Side-chain changes in a minibinder against a glutamyl-tRNA reductase dimerisation domain protein

Our target is the tetrapyrrole biosynthesis glutamyl-tRNA reductase dimerisation domain-containing protein from Actinomycetes.

Here is its sequence, which may be one domain of the protein: MAAFGAAQRAAHVAPTVVALRTMAADVVAGEIARLDGRLPDLDEKQRAEIAQTVRRVVDKLLHAPTVRVKQLASEPGGAGYADALRELFDLDPQTVAAVSRADLNDPNRGRS

And here is the 64-residue minibinder we start from: MSIEAIILAEKIRSFRSKLRRGERYYYNGDLSEDQAAFVRFLMTLIRRYIERLEERLAEVLAAE

Folding the sequences together gives this model.
């Protein structure tokens, strides 16, 4: 039961995690585009390595917020907290539905 | 105004509205200290994201 409750709560904050990663990806794309303008001598391989490194750094930084979002949603008062997050990070309905459907429809697709 | 500029402007407006609602909810809500601190952190991230979108919009408009 405890493991089930934790899984249910994790699904509840999935849109917030998606929103954080989407905003981060957009920021990274913008910084890489700026890099192209400043360093036109980079070849495609060098550019790809830099972009990937930046993405990995961002992914590592987002880990703690992601864990904290889930952790705090499990505490007393979590319903009001989840509502605040939904207001701040409400993605379009199609994105939210796609995330929810994927969680239900693919228990073993190797999403690692 | 280009399609890109229109999309950016709408996104900025949408996120500003969400930020204002989140701020009111944060001010009037019954959040724990830890929950409130984390919501403030997220609002800061959204604020920075809006600033970046505004910079990008200005660049797009200047190029038009």
């Amino acid at each position: 039961m405890a493991a089930f409750g934790a899984a249910q709560r994790a699904a509840h904050v999935a849109p917030t995690v998606v929103a954080l990663r989407t905003m981060a990806a957009d920021v990274v794309a913008g910084e890489i585009a700026r890099l192209d303008g400043r360093l036109p001598d980079l070849d495609e391989k060098q550019r790809a390595e830099i972009a990937q490194t930046v993405r990995r750094v961002v992914d590592k930084l987002l880990h703690a917020p992601t864990v904290r979002v889930k952790q705090l949603a499990s505490e007393p008062g979590g319903a009001g907290y989840a509502d605040a997050l939904r207001e701040l990070f409400d993605l379009d309905p199609q994105t939210v539905a796609a995330v929810s459907r994927a969680d239900l429809n693919d228990p073993n697709r190797g999403r690692s | 105004m280009s399609i890109e500029a229109i999309i950016l402007a709408e996104k900025i407006r949408s996120f500003r509205s969400k930020l204002r609602r989140g701020e009111r909810y944060y001010y009037n809500g019954d959040l724990s200290e830890d929950q409130a601190a984390f919501v403030r952190f997220l609002m800061t991230l959204i604020r920075r994201y809006i600033e970046r979108l505004e910079e990008r919009l200005a660049e797009v408009l200047a190029a038009e």

Every structure and every effect on binding that follows is computed by a model, and none is measured.

1. Our first candidate carries two mutations, K18I in the binder's first helix and Y49F in its second. Predicted affinity falls. One mutation trades a flexible, positively charged side chain for a branched hydrocarbon, and the other takes the hydroxyl off an aromatic ring. The model cannot place either this candidate or the starting design reliably on the target, so we have no contacts to interpret, and we cannot divide the blame. The starting design remains the template, meaning the best design so far, on which each new candidate is built and against which it is judged.

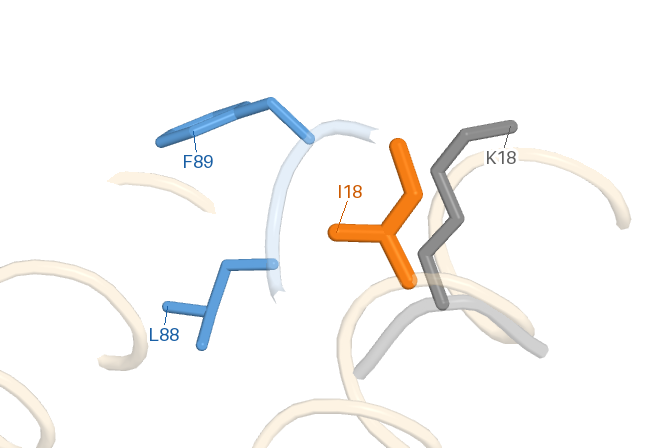
K18I is shown with target residues Leu88 and Phe89, the old binder laid onto the new pose, with the old side chain in gray, the new one in orange and the target's residues in blue. Only one of the repeated predictions is pictured each time, with dashes for its possible hydrogen bonds; some don't hold up in repeat predictions, and the text doesn't count them.

2. Now take K18Y on its own. This mutation is expected to hurt. Tyrosine offers a broad ring and can still form hydrogen bonds, but it gives up the charge and flexibility of lysine. Perhaps those properties matter at binder position 18, although with neither complex well defined, that is only a guess. We keep Lys18.

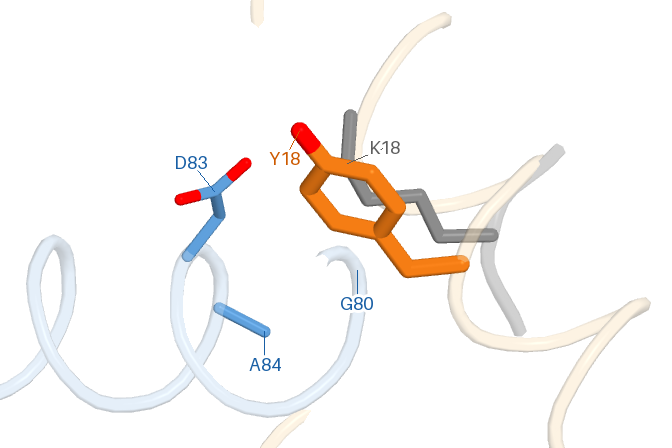
K18Y appears with target residues Gly80, Asp83 and Ala84, the old binder superimposed on the new pose.

3. Next come Q35L and Y49R, both in the second helix. By the model, this candidate is less likely to bind than the template. A polar amide becomes a hydrophobic group at position 35, while an aromatic ring becomes a long, charged side chain at 49. The docking is again uncertain, and either change could be responsible. Neither is carried forward.

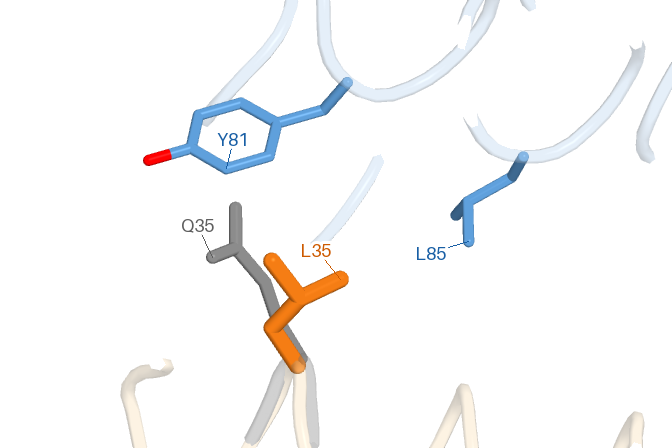
Q35L is drawn with target residues Tyr81 and Leu85, the old binder laid onto the new pose.

4. What about Y49L alone? It is predicted to weaken binding. Leucine is hydrophobic, but it is shorter than tyrosine and has neither ring nor hydroxyl. Every candidate so far that replaces the binder's Tyr49 has lost ground, and this one isolates the position. We might infer that the full tyrosine side chain is useful there, though we have no dependable structure to say why. Tyr49 stays.

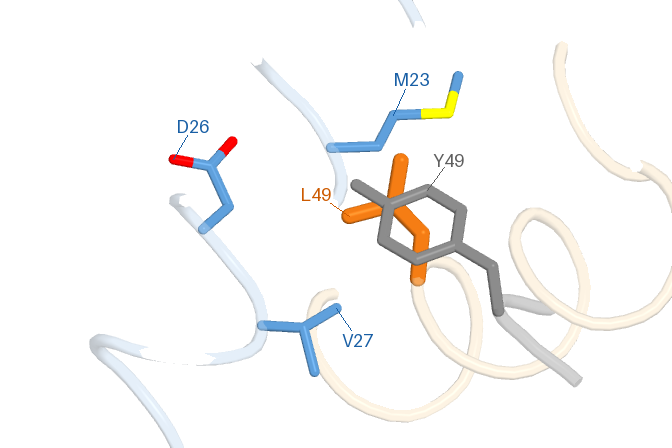
This view shows Y49L with target residues Met23, Asp26 and Val27.

5. Here is the same substitution in the first helix, Y25L. Predicted affinity stays about where it was. The binder has no settled position on the target with either residue, so all we can say is that the model sees little to choose between tyrosine and a smaller aliphatic side chain at position 25. The template is unchanged.

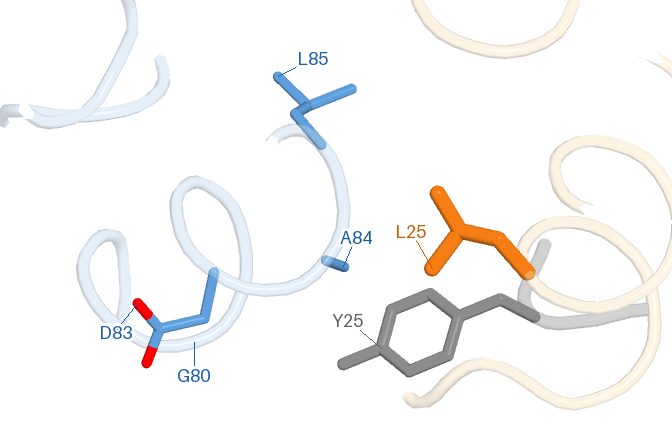
Y25L is shown with target residues Gly80, Asp83, Ala84 and Leu85.

6. This candidate pairs F15Q in the first helix with I46S in the second. Together they are predicted to be harmful. Both replace a hydrophobic side chain with a polar one, and serine is also a fairly poor helix former. That could cost packing against the target or between the binder's own helices, but the modelled complexes are too uncertain to tell us. We leave both mutations behind.

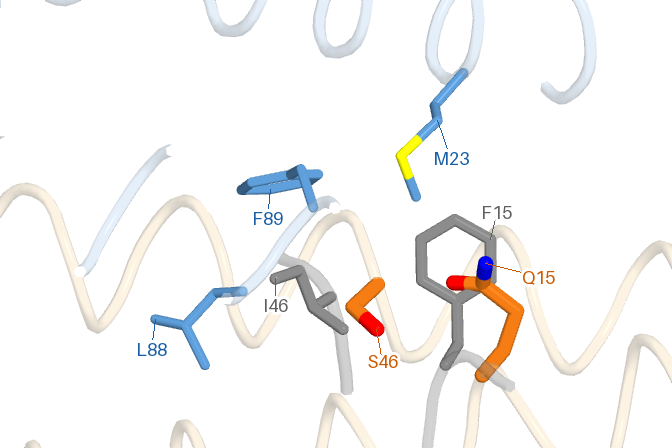
I46S and F15Q appear with target residues Met23, Leu88 and Phe89.

7. We turn to D34L, near the beginning of the second helix. Predicted affinity drops. Leucine is roughly the shape of aspartate without the negative charge. Acidic residues often stabilize the start of a helix, and they can also pair with basic residues on a partner, so either role might be lost here. We have no trustworthy contacts to decide the matter, and the binder keeps Asp34.

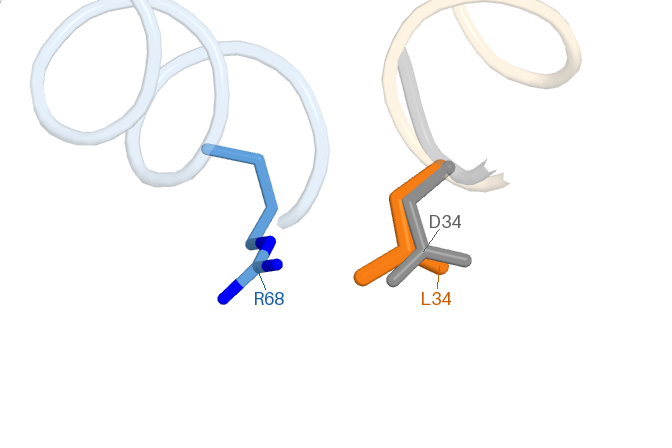
D34L is drawn with the target's Arg68, the old binder superimposed on the new pose.

8. Back in the first helix, the next mutation is Y25W. Predicted affinity rises sharply. With tyrosine, the model could not settle on a placement for the binder. With tryptophan it can, and Trp25 lies against the target's Tyr81, Ala84, Leu85, Leu88 and Phe89, a largely hydrophobic stretch of helix. A reasonable inference is that the large, flat indole covers enough of that surface to anchor the binder. Remember that leucine did about as well as tyrosine here, so size and shape seem to matter beyond hydrophobicity alone. This candidate becomes the template.

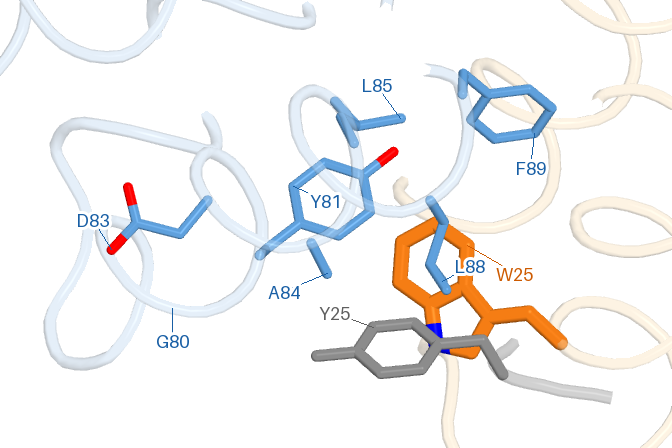
Y25W is shown with target residues Gly80, Tyr81, Asp83, Ala84, Leu85, Leu88 and Phe89.

9. On that template, consider F15Q by itself. It is expected to hurt badly. The binder's Phe15 rests against the target's Met23, a favorable pairing of an aromatic ring with a nonpolar, sulfur-containing side chain. With glutamine, the complex is no longer well defined. We met this mutation earlier alongside I46S, and now we see that it can do damage alone, probably because a polar amide cannot replace the hydrophobic packing of the ring. Phe15 is retained.

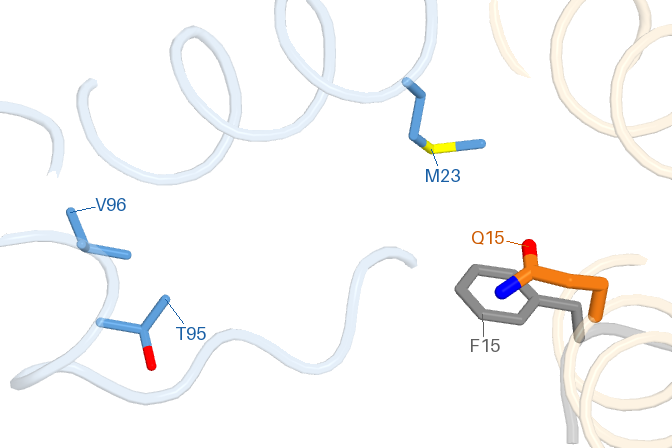
This close-up shows F15Q with target residues Met23, Thr95 and Val96.

10. Next is R48L, in the second helix. This one is predicted to strengthen binding. Locally, little changes: arginine only grazes the target's Val27, and so does leucine. An uncharged side chain may be a better neighbor for valine, but such a light contact hardly explains the result. Elsewhere, the binder's Lys11 gains a hydrogen bond to the backbone of target Thr95 and comes to rest against target Val99. On the other hand, binder Phe38 loses contact with target Thr16, and binder Glu4 ends up near the like charge of target Asp103. The benefit may come from this broader readjustment. Leu48 joins Trp25 in the template.

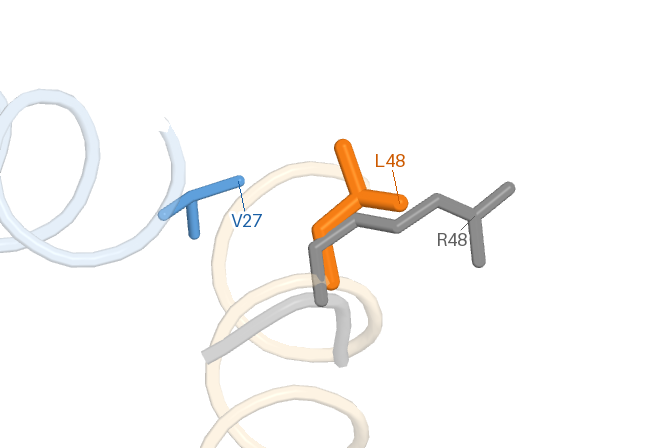
R48L appears with the target's Val27.

11. Now we have D34E together with L42K, both in the second helix. The model makes this candidate far less likely to bind. In the template, the binder's Asp34 touches target Leu72, and its Leu42 nestles against target Phe89 and Leu91. After the mutations, there is no reliable docking at all. Glutamate keeps the charge of aspartate and adds one methylene, whereas lysine brings a charge into a hydrophobic contact. That makes L42K the likelier culprit on chemical grounds, but the pair does not let us isolate it. Both are set aside.

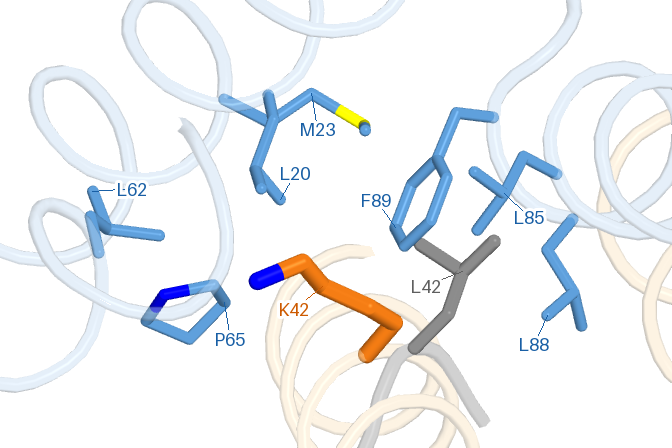
L42K is drawn with target residues Leu20, Met23, Leu62, Pro65, Leu85, Leu88 and Phe89.

12. The next two mutations, F41I and L45F, sit one turn apart on the second helix. The pair is expected to help. The binder's Phe41 contacts target Leu20, Leu62 and Pro65, and the smaller isoleucine keeps Leu20 and Pro65. The binder's Leu45 contacts target Leu20, Met23 and Ala24, and phenylalanine keeps Leu20 and Ala24. Since neither position gains a partner, look at the rest of the interface. Binder Leu42 now reaches target Thr16 and Leu20, binder Phe15 reaches target Leu91, and binder Glu4 is no longer close to target Asp103. There are losses too: binder Val39 leaves target Tyr81, and the salt bridge from binder Glu55 to target Arg34 disappears. Moving the aromatic bulk along by a turn may let the helix seat better, though we cannot credit either mutation separately. Both go into the template.

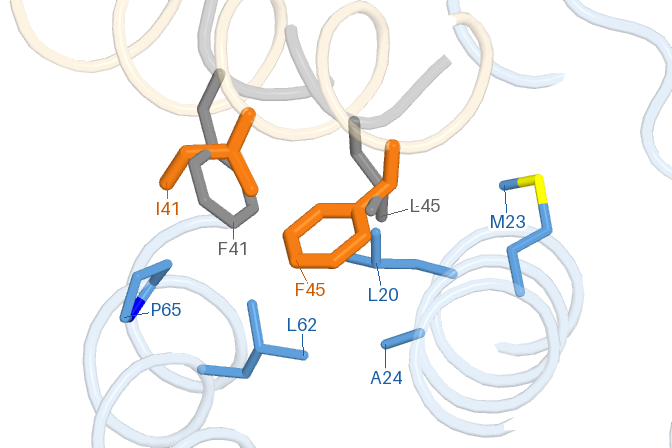
L45F and F41I are shown with target residues Leu20, Met23, Ala24, Leu62 and Pro65.

13. A turn earlier on the same helix, we come to F38H. Predicted affinity falls steeply. The binder's Phe38 sits among the target's Leu20, Pro65, Val69 and Leu85, all nonpolar. Histidine keeps Pro65 and Val69, exchanges Leu20 and Leu85 for Arg68 and Leu72, and forms hydrogen bonds to Tyr81 and the backbone of Pro65. The binder also shifts on the target. Its Lys11 leaves target Thr95 and Val99 for a salt bridge with Asp26, and its Phe15 loses target Leu91, while its Lys18 and Arg21 pick up target Leu88 and Glu87, respectively. Notice that new polar bonds do not guarantee a better prediction. Here they apparently fail to make up for the loss of a hydrophobic ring in a hydrophobic site. We keep Phe38.

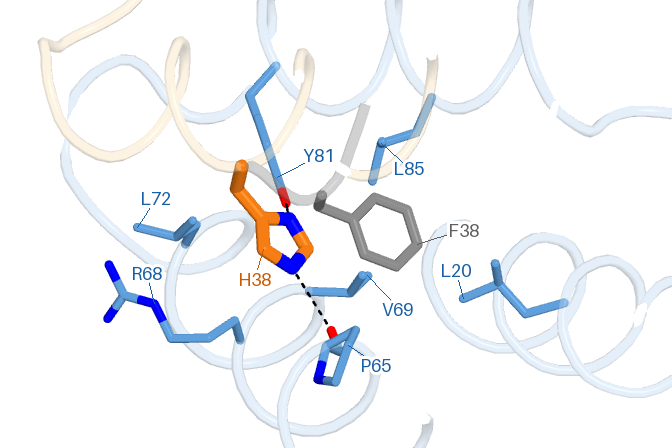
F38H appears with target residues Leu20, Pro65, Arg68, Val69, Leu72, Tyr81 and Leu85.

14. This candidate changes both helices, with K11L and F45Y. The combination is predicted to be very harmful. In the template, the binder's Lys11 hydrogen-bonds to the backbone of target Thr95 and lies along Thr95 and Val99, while its Phe45 covers target Leu20 and Ala24. The leucine side chain cannot make that hydrogen bond, and tyrosine adds a hydroxyl beside nonpolar partners. Either could be costly, and the model can no longer position the binder with confidence. The template stands.

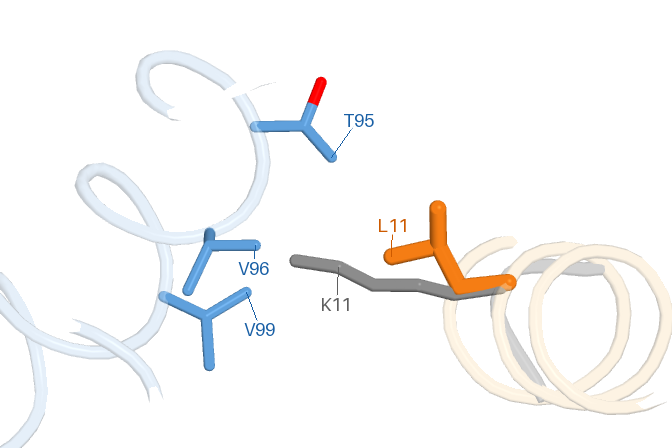
K11L is shown with target residues Thr95, Val96 and Val99, the candidate laid onto the template's pose.

15. Near the start of the first helix, we have I7A. It is predicted to be harmless, with no real gain either. Neither isoleucine nor alanine makes a consistent contact with the target from this position. Trimming the side chain therefore seems to remove nothing the interface uses, and alanine is comfortable in a helix. The template retains Ile7.

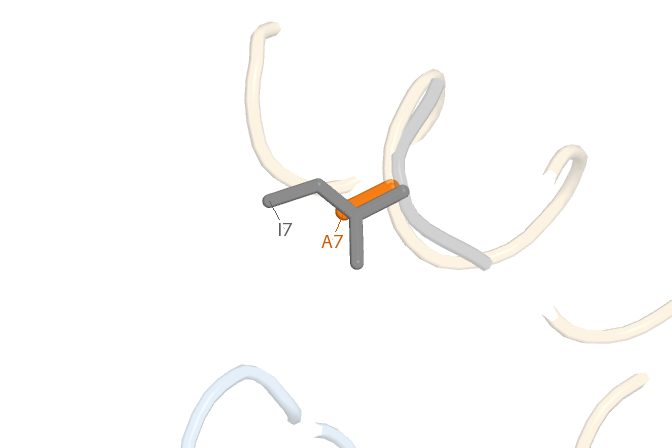
This close-up shows I7A, with no target residue near enough to be drawn.

16. Now take K11L without its earlier partner. It is predicted to weaken binding greatly. The template's Lys11 meets target Thr95 and Val99, whereas the leucine candidate has no dependable placement. So K11L is enough to cause a large loss, and the effect of F45Y remains unknown. Leucine could in principle supply hydrophobic contact, which suggests that what matters is the longer reach of lysine and the charged amino group that bonds to the target's backbone. Lys11 stays.

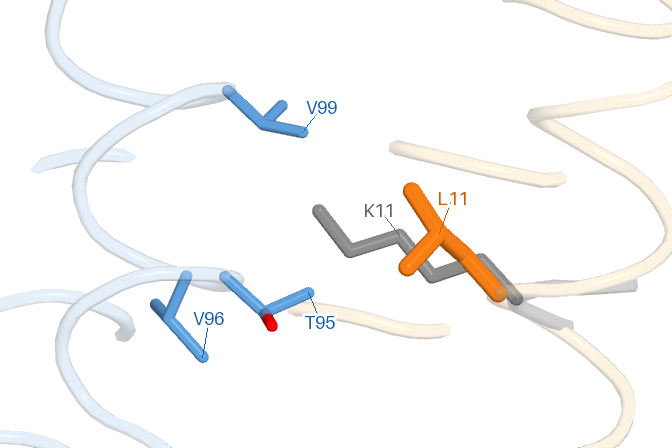
K11L is drawn with target residues Thr95, Val96 and Val99, this single mutant superimposed on the template's pose.

17. Two turns along that helix, consider K18I alone. By the model, binding becomes much less likely. In the template, the binder's Lys18 hydrogen-bonds to the backbone of target Phe89 and Asp90, forms a salt bridge with Asp90, and lays its hydrocarbon stem against Phe89 and Leu91. This is where a target helix gives way to a loop, the kind of place where backbone carbonyls are exposed. The isoleucine side chain can make none of those polar bonds, and the docking becomes uncertain. A need for a long, positively charged side chain would also fit the losses in candidates 1 and 2, although we had no reliable contacts there. We keep Lys18.

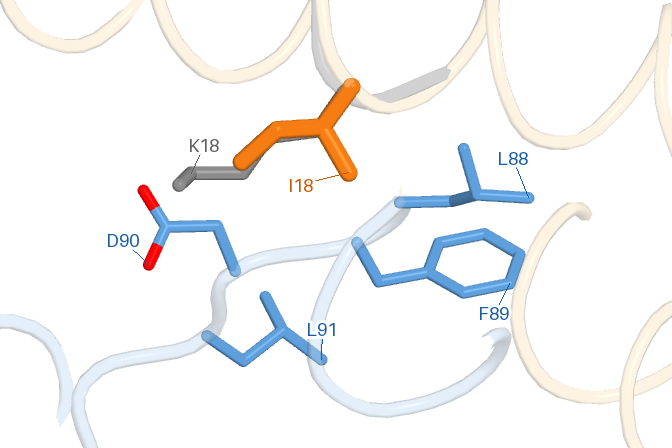
K18I appears with target residues Leu88, Phe89, Asp90 and Leu91, the candidate laid onto the template's pose.

The best design overall is candidate 12, which carries Y25W, F41I, L45F and R48L. It is predicted to bind far better than the starting design, and the model is confident about its interface.

Here is its sequence: MSIEAIILAEKIRSFRSKLRRGERWYYNGDLSEDQAAFVRILMTFIRLYIERLEERLAEVLAAE

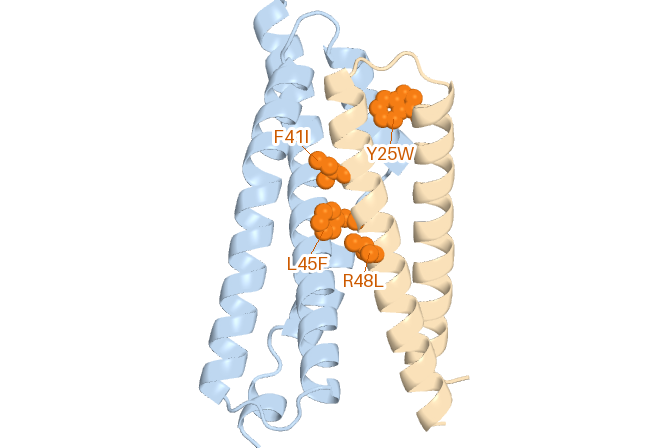
The whole final complex is shown with the target in pale blue, the binder in pale orange and the side chains that differ from the start as orange spheres.

So what does this target want from a binder? The predictions favor a broad hydrophobic face with a large aromatic anchor. Tryptophan at binder position 25 covers the target helix from Tyr81 to Phe89, and neither tyrosine nor leucine matches it. Binder Phe38 fills the nonpolar site formed by target Leu20, Pro65, Val69 and Leu85. Binder Leu42 spans target Thr16, Leu20, Phe89 and Leu91, and binder Phe15, in the final model, meets target Leu91 and Val96. Around the target's Leu20, the binder's Ile41 and Phe45 are favored as a pair, and leucine is preferred to arginine at position 48, beside target Val27.

Around that face, the predictions favor side chains that combine packing with polar character. The clearest cases are the binder's Lys11 and Lys18, which reach the target's backbone, with Lys18 also pairing with target Asp90. In the final model, binder Asp34 forms a salt bridge with target Arg68, and binder Tyr49 lies against target Met23, Asp26 and Val96. Both look worth keeping, although their single mutations were tried only on the starting design. Binder Arg52 pairs with target Asp26, but its importance is untested.

What the predictions disfavor is replacing either lysine with a hydrophobic residue, putting a polar side chain in place of Phe15 or Phe38, and probably burying a charge at position 42. They favor keeping the middle of the interface nonpolar and placing charges where the target offers them a partner.